Designing a minibinder against a bacterial heme-binding protein

The target was a heme-binding protein from Pseudomonadota, and the sequence used may represent only one domain of it.

Target sequence: MNKQRKGLQVISILLLLQANAHAAGNSYTLPLTLAVEAASETVRSCEALGYNVSVAFVDMSGQPKVQLKSDKSTPHTFETAYRKAYTIVTFGPNYHLETSGQVAELMSKNPAFYNAVLTIPNVTPLPGALAIKVQGNIIGAIGVSGAPGGDKDEACAQAGIDKISSRLPE

The site combined an exposed strand edge with a neighboring helix, and the starting design was a 77-residue minibinder.

Starting sequence: SNLVIDVIIKDKKTGELGVRLWATPEDIPELHQIFEFLERQGYELVTLIMKYPDGSIQEQEFDREKYEELMRELKKL

In silico complex, binder last:
């Protein structure tokens, strides 16, 4: 029947497009609304503990989609939060690392590599950023700067991720 | 197309950068909701920068009525 033949061609084209999207990696794009919500909860969680921070969400292209600065955080935290997240999206996927502190530890084992990496713009391998993962893939990262220690920055980032986690694909 | 809406939100008292967003065409339907959310969180919308696919840039002081008109025009694209 003619409609089935045309319908089969359309289905085949759509399946190829879907397969190519699934095979491309980074197929999930975090909606900007969820990125903003996660970043805002990160700031709120840190402020509830007395920490004034800046927060950034960086996507897998290295684009800082959202940057927030709390009113009392120091000026450097705005850029540093971004750079911590950028460091994960650059190095996390290839080395299967989920925190910017882990990236720093990896680099410290090879001083020549570390010195070379420090010349790359926006790379700042300091603790305080967490990868966001969907179905085992890093899809971006949240970076935080301004708490008294990168472990505390990361705890705030985790609170932000937790706020949105039920709305991410499993 | 590569339309990007670079939203800069500054503190009117100090002029310091407080919020920065990069919105793509997929984000446009949600921008009104995002701005309302940020305002409820205590951020004040000050500057809107539109970067169009032809390379043109429009920077203006935020005005909700003008913003809503611009969003209606962009939906026609």
């Amino acid at each position: 029947m003619n409609k089935q033949r045309k319908g089969l061609q359309v289905i085949s084209i759509l399946l190829l497009l879907q397969a190519n999207a699934h095979a491309a990696g980074n197929s999930y794009t975090l909606p900007l609304t969820l990125a903003v919500e996660a970043a805002s909860e990160t700031v709120r969680s840190c402020e509830a503990l007395g920490y004034n921070v800046s927060v950034a969400f960086v996507d897998m292209s290295g684009q800082p989609k959202v940057q927030l600065k709390s009113d009392k955080s120091t000026p450097h935290t705005f850029e540093t939060a971004y750079r911590k997240a950028y460091t994960i999206v650059t190095f996390g996927p290839n080395y299967h690392l989920e925190t910017s502190g882990q990236v720093a530890e990896l680099m410290s084992k090879n001083p020549a590599f570390y010195n070379a990496v420090l010349t790359i713009p926006n790379v700042t391998p300091l603790p305080g950023a967490l990868a966001i993962k969907v179905q085992g893939n890093i899809i971006g990262a949240i970076g935080v700067s301004g708490a008294p220690g990168g472990d505390k920055d990361e705890a705030c980032a985790q609170a932000g991720i937790d706020k949105i986690s039920s709305r991410l694909p499993e | 197309s590569n339309l990007v809406i670079d939203v800069i939100i500054k503190d009117k008292k100090t002029g310091e950068l407080g919020v920065r967003l990069w919105a793509t065409p997929e984000d446009i339907p949600e921008l009104h909701q995002i701005f309302e959310f940020l305002e409820r969180q205590g951020y004040e919308l000050v500057t809107l920068i539109m970067k169009y696919p032809d390379g043109s840039i429009q920077e203006q002081e935020f005005d909700r009525e003008k913003y809503e008109e611009l969003m209606r025009e962009l939906k026609k694209l």

The binder's second strand paired with the target strand running from K65 to K69, while its first helix lay against target L32, T33, V36, E37 and S40. All the structures and binding outcomes here were computed, and none was measured. In each trial, a script made a substitution in the best design so far, which we will call the template.

Trial 1. We began with D27A, in the binder's first helix, where the aspartate packed on target L32 and formed a salt bridge with target K65. Carrying D27A, the binder was predicted to bind more weakly than the template. Alanine still touched L32, but the salt bridge was gone, the pose shifted, and binder W22 lost a hydrogen bond to K65. The charge pair probably helped hold this end of the interface in place.

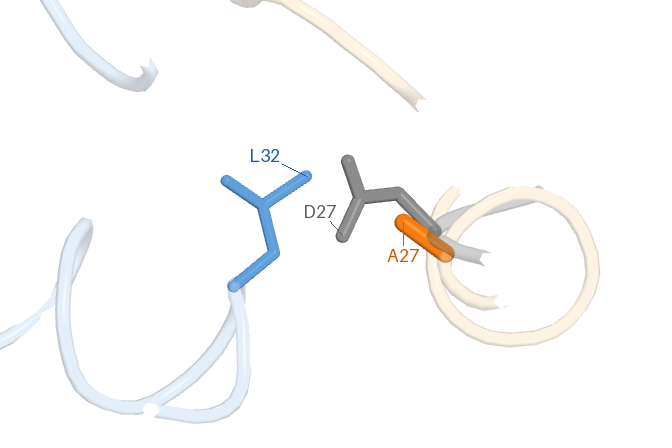
D27A near target L32, with the old binder laid onto the new pose; in the close-ups, the old side chain is gray, the new one orange and target residues blue. Dashes in these pictures mark polar contacts in a single prediction; the text follows the consensus of the predictions, so the two can differ.

Trial 2. L21D changed a leucine in the binder's second strand that rested on target V66. The modeling suggested that it loosened binding greatly, and no reliable pose emerged. A carboxylate is costly to strip of water, so it was probably a poor partner for valine.

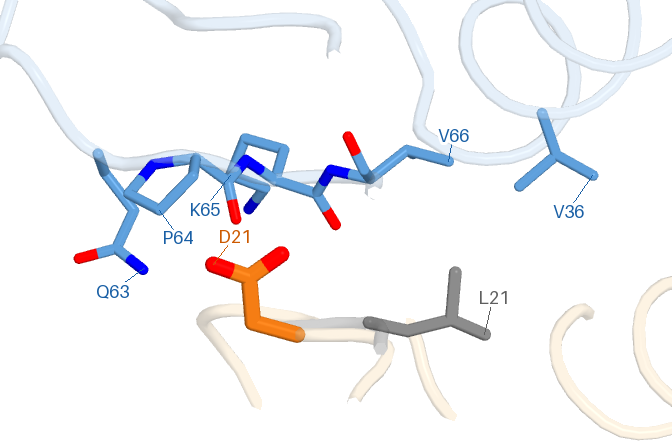
L21D laid onto the earlier design's pose, with target V36 and Q63 through V66.

Trial 3. Next door, R20A replaced an arginine whose backbone hydrogen-bonded to that of target Q67. Our model suggested that it severely hindered recognition, leaving the binder without a dependable placement. Alanine can make the same backbone bond, so that contact did not explain the loss, although alanine's lower preference for strands may have contributed.

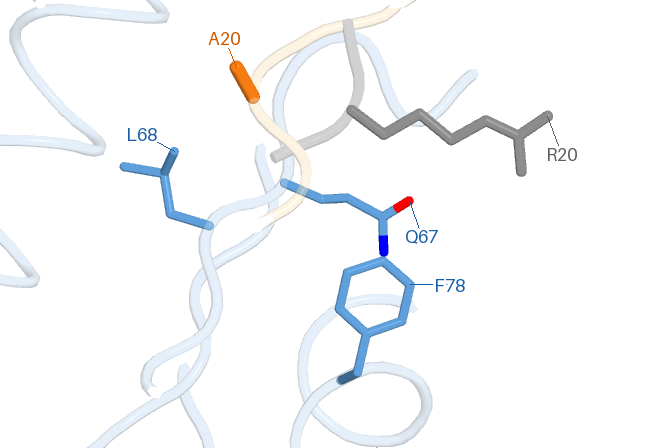
R20A with target Q67, L68 and F78.

Trial 4. L38G removed a side chain in the binder's first helix that packed against target V36. The predicted change in binding was a large decrease, and the complex could not be modeled with confidence. Glycine offers no side chain to pack and makes helices more flexible, and either effect could have been responsible.

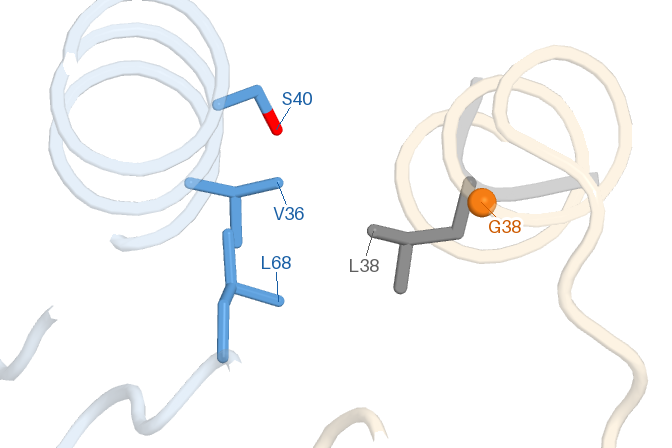
L38G laid onto the earlier design's pose, with target V36, S40 and L68.

Trial 5. W22P altered the binder's second strand, where tryptophan lay against target Q63, P64 and K65 and made backbone hydrogen bonds with K65. With proline there, the computed interaction was far weaker than the template's, and no convincing pose was found. Proline lacks an amide hydrogen and restricts the backbone, so it probably disrupted the strand pairing.

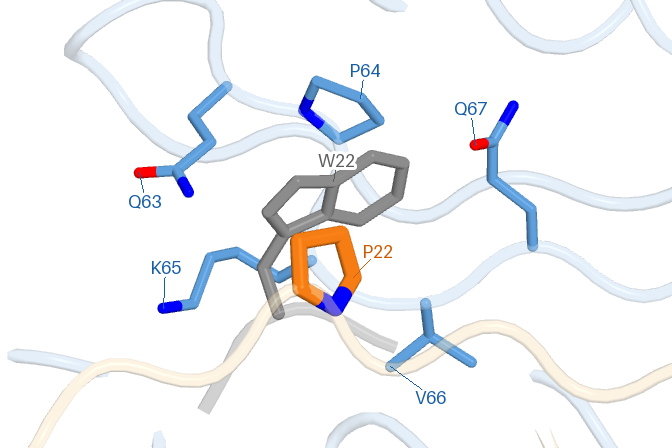
W22P with target Q63 through Q67.

Trial 6. L21I returned to the binder leucine on target V66. The modeled complex suggested essentially unchanged binding, so the template kept its leucine. Isoleucine touched both V66 and target L32, and binder R20 now reached target F78. Taken with L21D, this suggested that the position needed nonpolar bulk but allowed some freedom of shape.

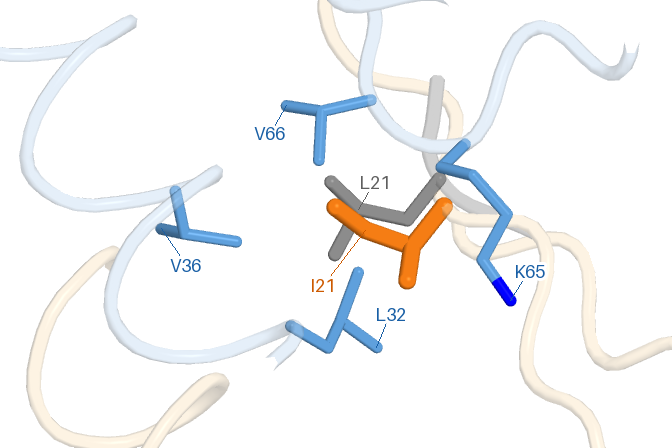
L21I with target L32, V36, K65 and V66, the old binder laid onto the new pose.

Trial 7. D27Y put an aromatic ring in place of the binder aspartate that met target L32 and K65. Our model indicated that recognition suffered badly, and it gave no trustworthy pose. Like alanine, tyrosine could not supply the salt bridge, and its bulk may explain why it fared even worse.

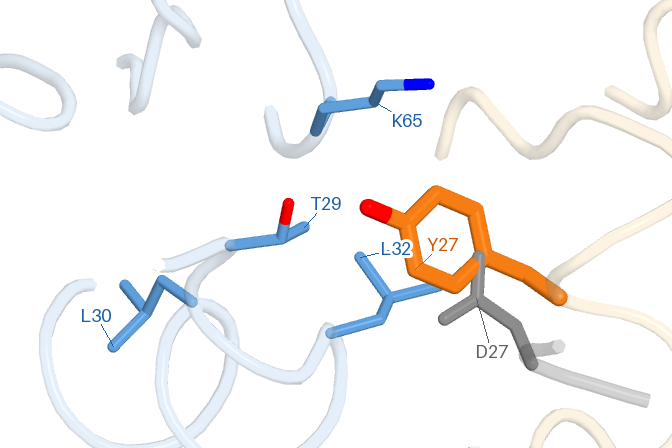
D27Y with target T29, L30, L32 and K65.

Trial 8. I34K changed an isoleucine in the binder's first helix that nestled among target L32, T33 and V36. Predicted binding fell steeply, and the binder's placement became uncertain. The likely reason was that a flexible, charged side chain had replaced a compact hydrophobic one on a largely nonpolar patch.

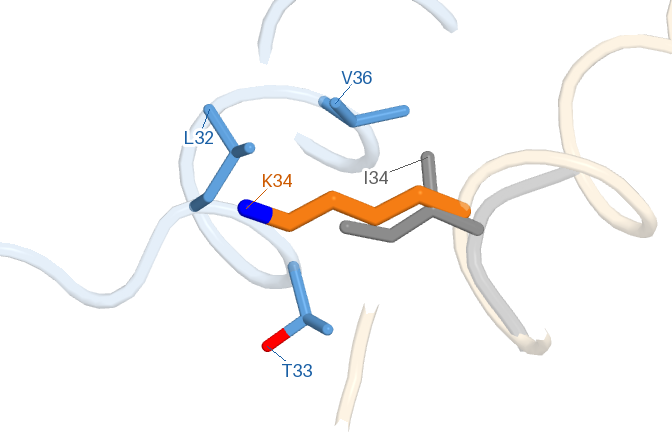
I34K laid onto the earlier design's pose, with target L32, T33 and V36.

Trial 9. W22F gave the binder a smaller ring where tryptophan had covered target Q63, P64 and K65. Carrying W22F, the binder formed a stronger predicted interaction, and this design became the template. Phenylalanine kept the hydrogen bonds to K65 and packed on Q63 and K65, though not P64. Elsewhere, binder K13 gained a salt bridge with target D71, while binder F37 lost touch with target E37. The smaller ring may have let the paired strands settle more comfortably.

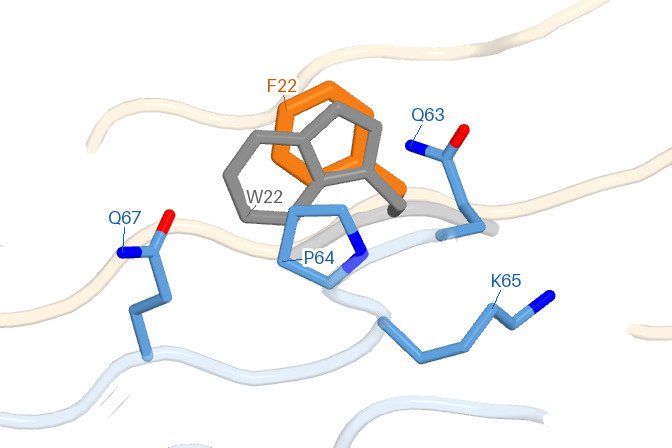
W22F with target Q63, P64, K65 and Q67, the old binder laid onto the new pose.

Trial 10. G18V added a side chain in the binder's second strand, where glycine paired backbone to backbone with target K69. The modeled complex suggested looser binding than the template's. Valine kept that hydrogen bond, but the pose moved and the salt bridge from binder K13 to target D71 broke. Valine usually suits strands, but here it may have needed room that glycine left free.

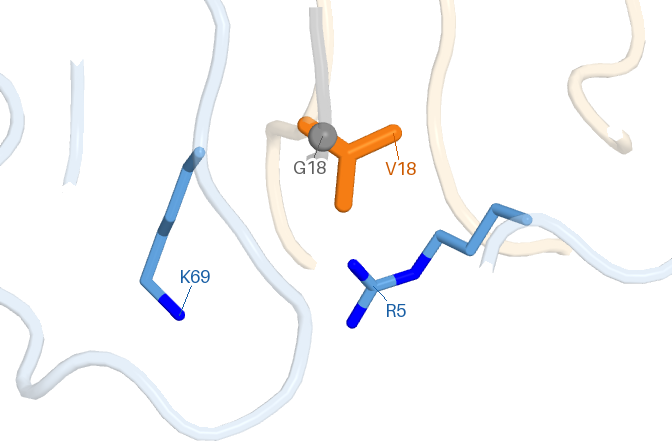
G18V with target R5 and K69.

Trial 11. K13G removed the binder loop lysine that packed on target D71 and paired with its charge. Our model suggested that this hindered recognition. Glycine made no lasting contact with the target, although binder F37 regained target E37. The result was consistent with a useful salt bridge, though a floppier loop could also have mattered.

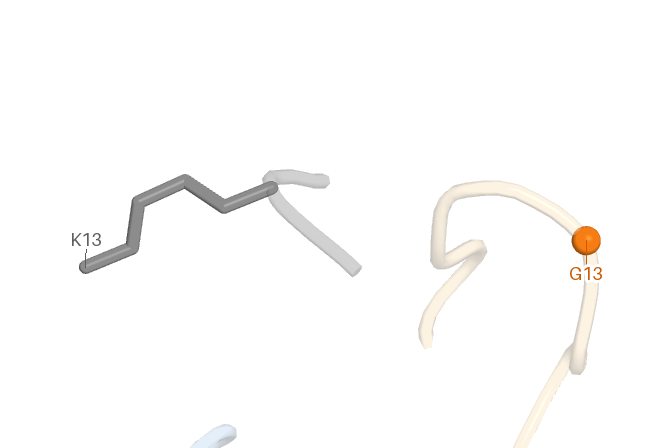
K13G with the old binder laid onto the new pose, and no target residue near enough to draw.

Trial 12. L17V shortened a binder loop residue that leaned on target F78. The predicted change in binding was an increase, and L17V joined W22F in the template. Valine itself had no steady target contact. However, the pose shifted, bringing binder L3 against target L17, and binder I28 against target L14 and Q18. The gain plausibly came from engaging this N-terminal helix of the target, although the contacts did not show how valine brought that about.

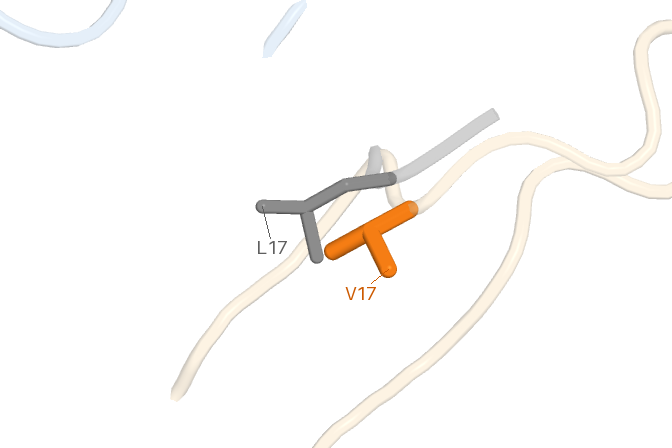
L17V with the old binder laid onto the new pose, and no target residue near enough to draw.

Trial 13. D27E lengthened the binder's acidic side chain beside target L32 and K65 by one carbon. With glutamate, the computed interaction was much weaker than the template's. Both local contacts survived, salt bridge included, but the pose changed. Binder V19 picked up target L68, while binder K13 lost its bridge to target D71, and binder I28 and P29 left target Q18. Charge alone was apparently not enough, and aspartate's shorter reach seemed to matter.

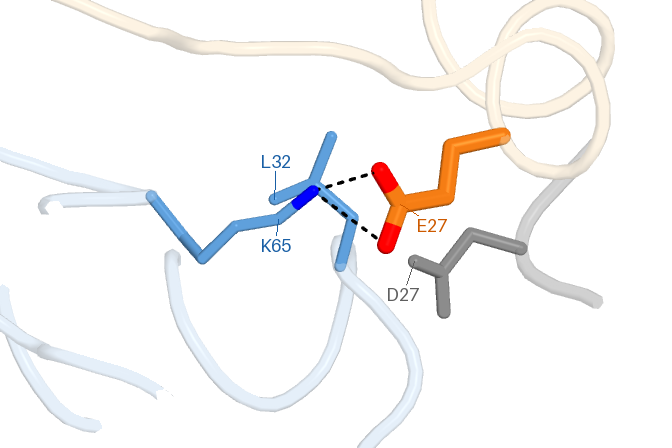
D27E with target L32 and K65.

Trial 14. I28D placed a charge in the binder's first helix, where isoleucine packed on target L14, L17 and Q18. The modeled complex suggested that binding loosened greatly. In a shifted pose, the aspartate touched target L32 instead, and binder V19 met target L68. Binder L3 left target L17, and binder D27 lost both L32 and its bridge to target K65. The leucine-rich target helix probably needed a hydrophobic partner here.

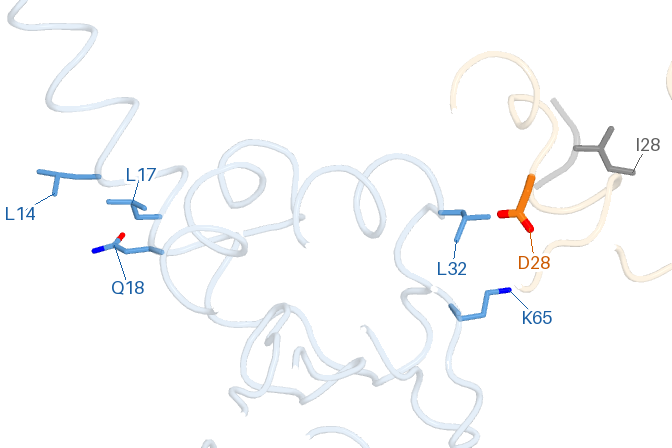
I28D with target L14, L17, Q18, L32 and K65.

Trial 15. E30Y replaced a glutamate in the binder's first helix that rested on target T33. Our model pointed to poorer recognition. Tyrosine still touched T33, but binder K13 and T14 lost their contacts with target D71, and binder M50 lost target I13. The ring apparently added nothing useful locally, and why those other contacts gave way was unclear.

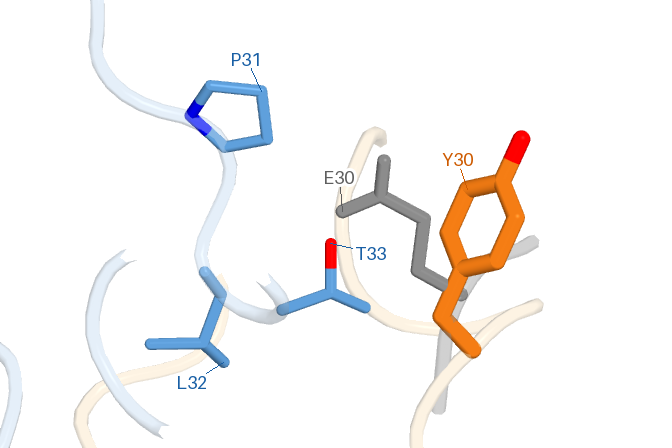
E30Y with target P31, L32 and T33.

Trial 16. G18V came up again, now on the template containing L17V, at the binder glycine paired with target K69. Predicted binding decreased. The backbone bond held, and in a shifted pose binder E16 formed a salt bridge with K69 while binder V17 reached target F78. But binder K13 and T14 lost target D71, and binder I28 lost target Q18. On both templates, then, valine seemed to pull the neighboring loop away from D71.

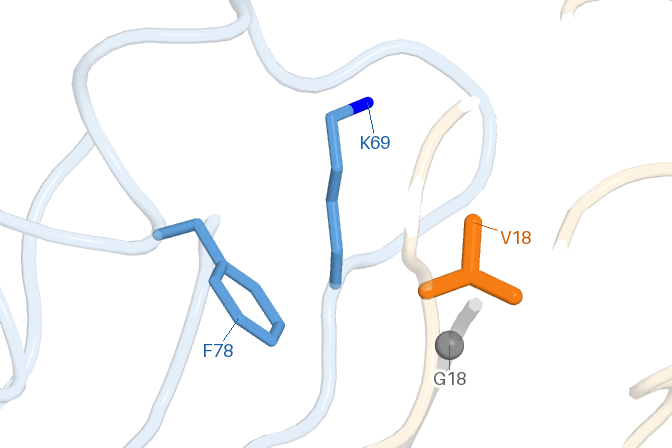
G18V with target K69 and F78.

Trial 17. R40E reversed the charge of a residue in the binder's first helix that had no steady contact with the target. Carrying R40E, the binder was predicted to bind far more weakly than the template. Glutamate made no steady contact either, yet the pose moved. Binder E16, V17 and V19 gained target K69, F78 and L68, respectively, while binder L3, T14 and I28 lost target L17, D71 and L14. No direct contact explained this, although longer-range electrostatics or an effect on the binder's fold might have.

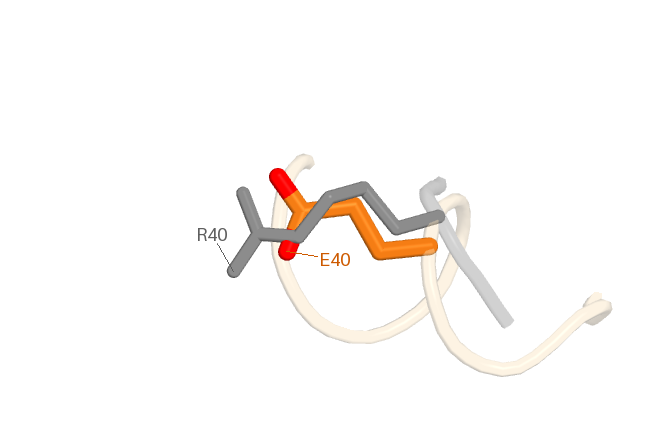
R40E, with no target residue near enough to draw.

The best design overall was the one from trial 12, carrying L17V/W22F. It had a confidently modeled interface and was predicted to bind far better than the starting design.

Final sequence: SNLVIDVIIKDKKTGEVGVRLFATPEDIPELHQIFEFLERQGYELVTLIMKYPDGSIQEQEFDREKYEELMRELKKL

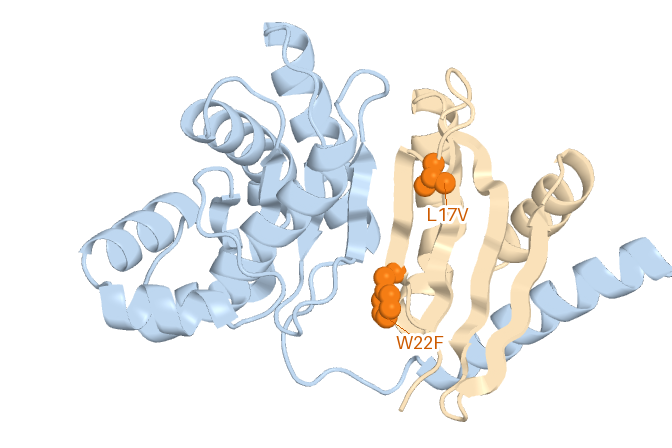
The whole final complex, with the target pale blue, the binder pale orange and the side chains that differ from the start shown as orange spheres.

So what did this target want from a binder? The predictions favored a strand pairing through binder positions 18, 20 and 22 with target K69, Q67 and K65. Along it, they preferred glycine at 18, arginine at 20, leucine or isoleucine at 21 and phenylalanine at 22, with valine at 17 just ahead of the strand.

They also favored hydrophobic packing, with binder I34 and L38 on the patch around target V36, and binder I28 on the target's N-terminal helix. Binder F37 also met the V36 patch, and binder L3, I5, M50, L70 and L77 were among those lining the N-terminal helix, but none of these was varied. Among charged positions, the models preferred binder aspartate at 27 facing target K65, lysine at 13 facing target D71, glutamate at 30 and arginine at 40.

The things to avoid, by these predictions, were charges at the hydrophobic positions 21, 28 and 34, proline in the pairing strand, glycine at 13 or 38, and extra bulk at 18, 27 or 30, even when the local contacts survived.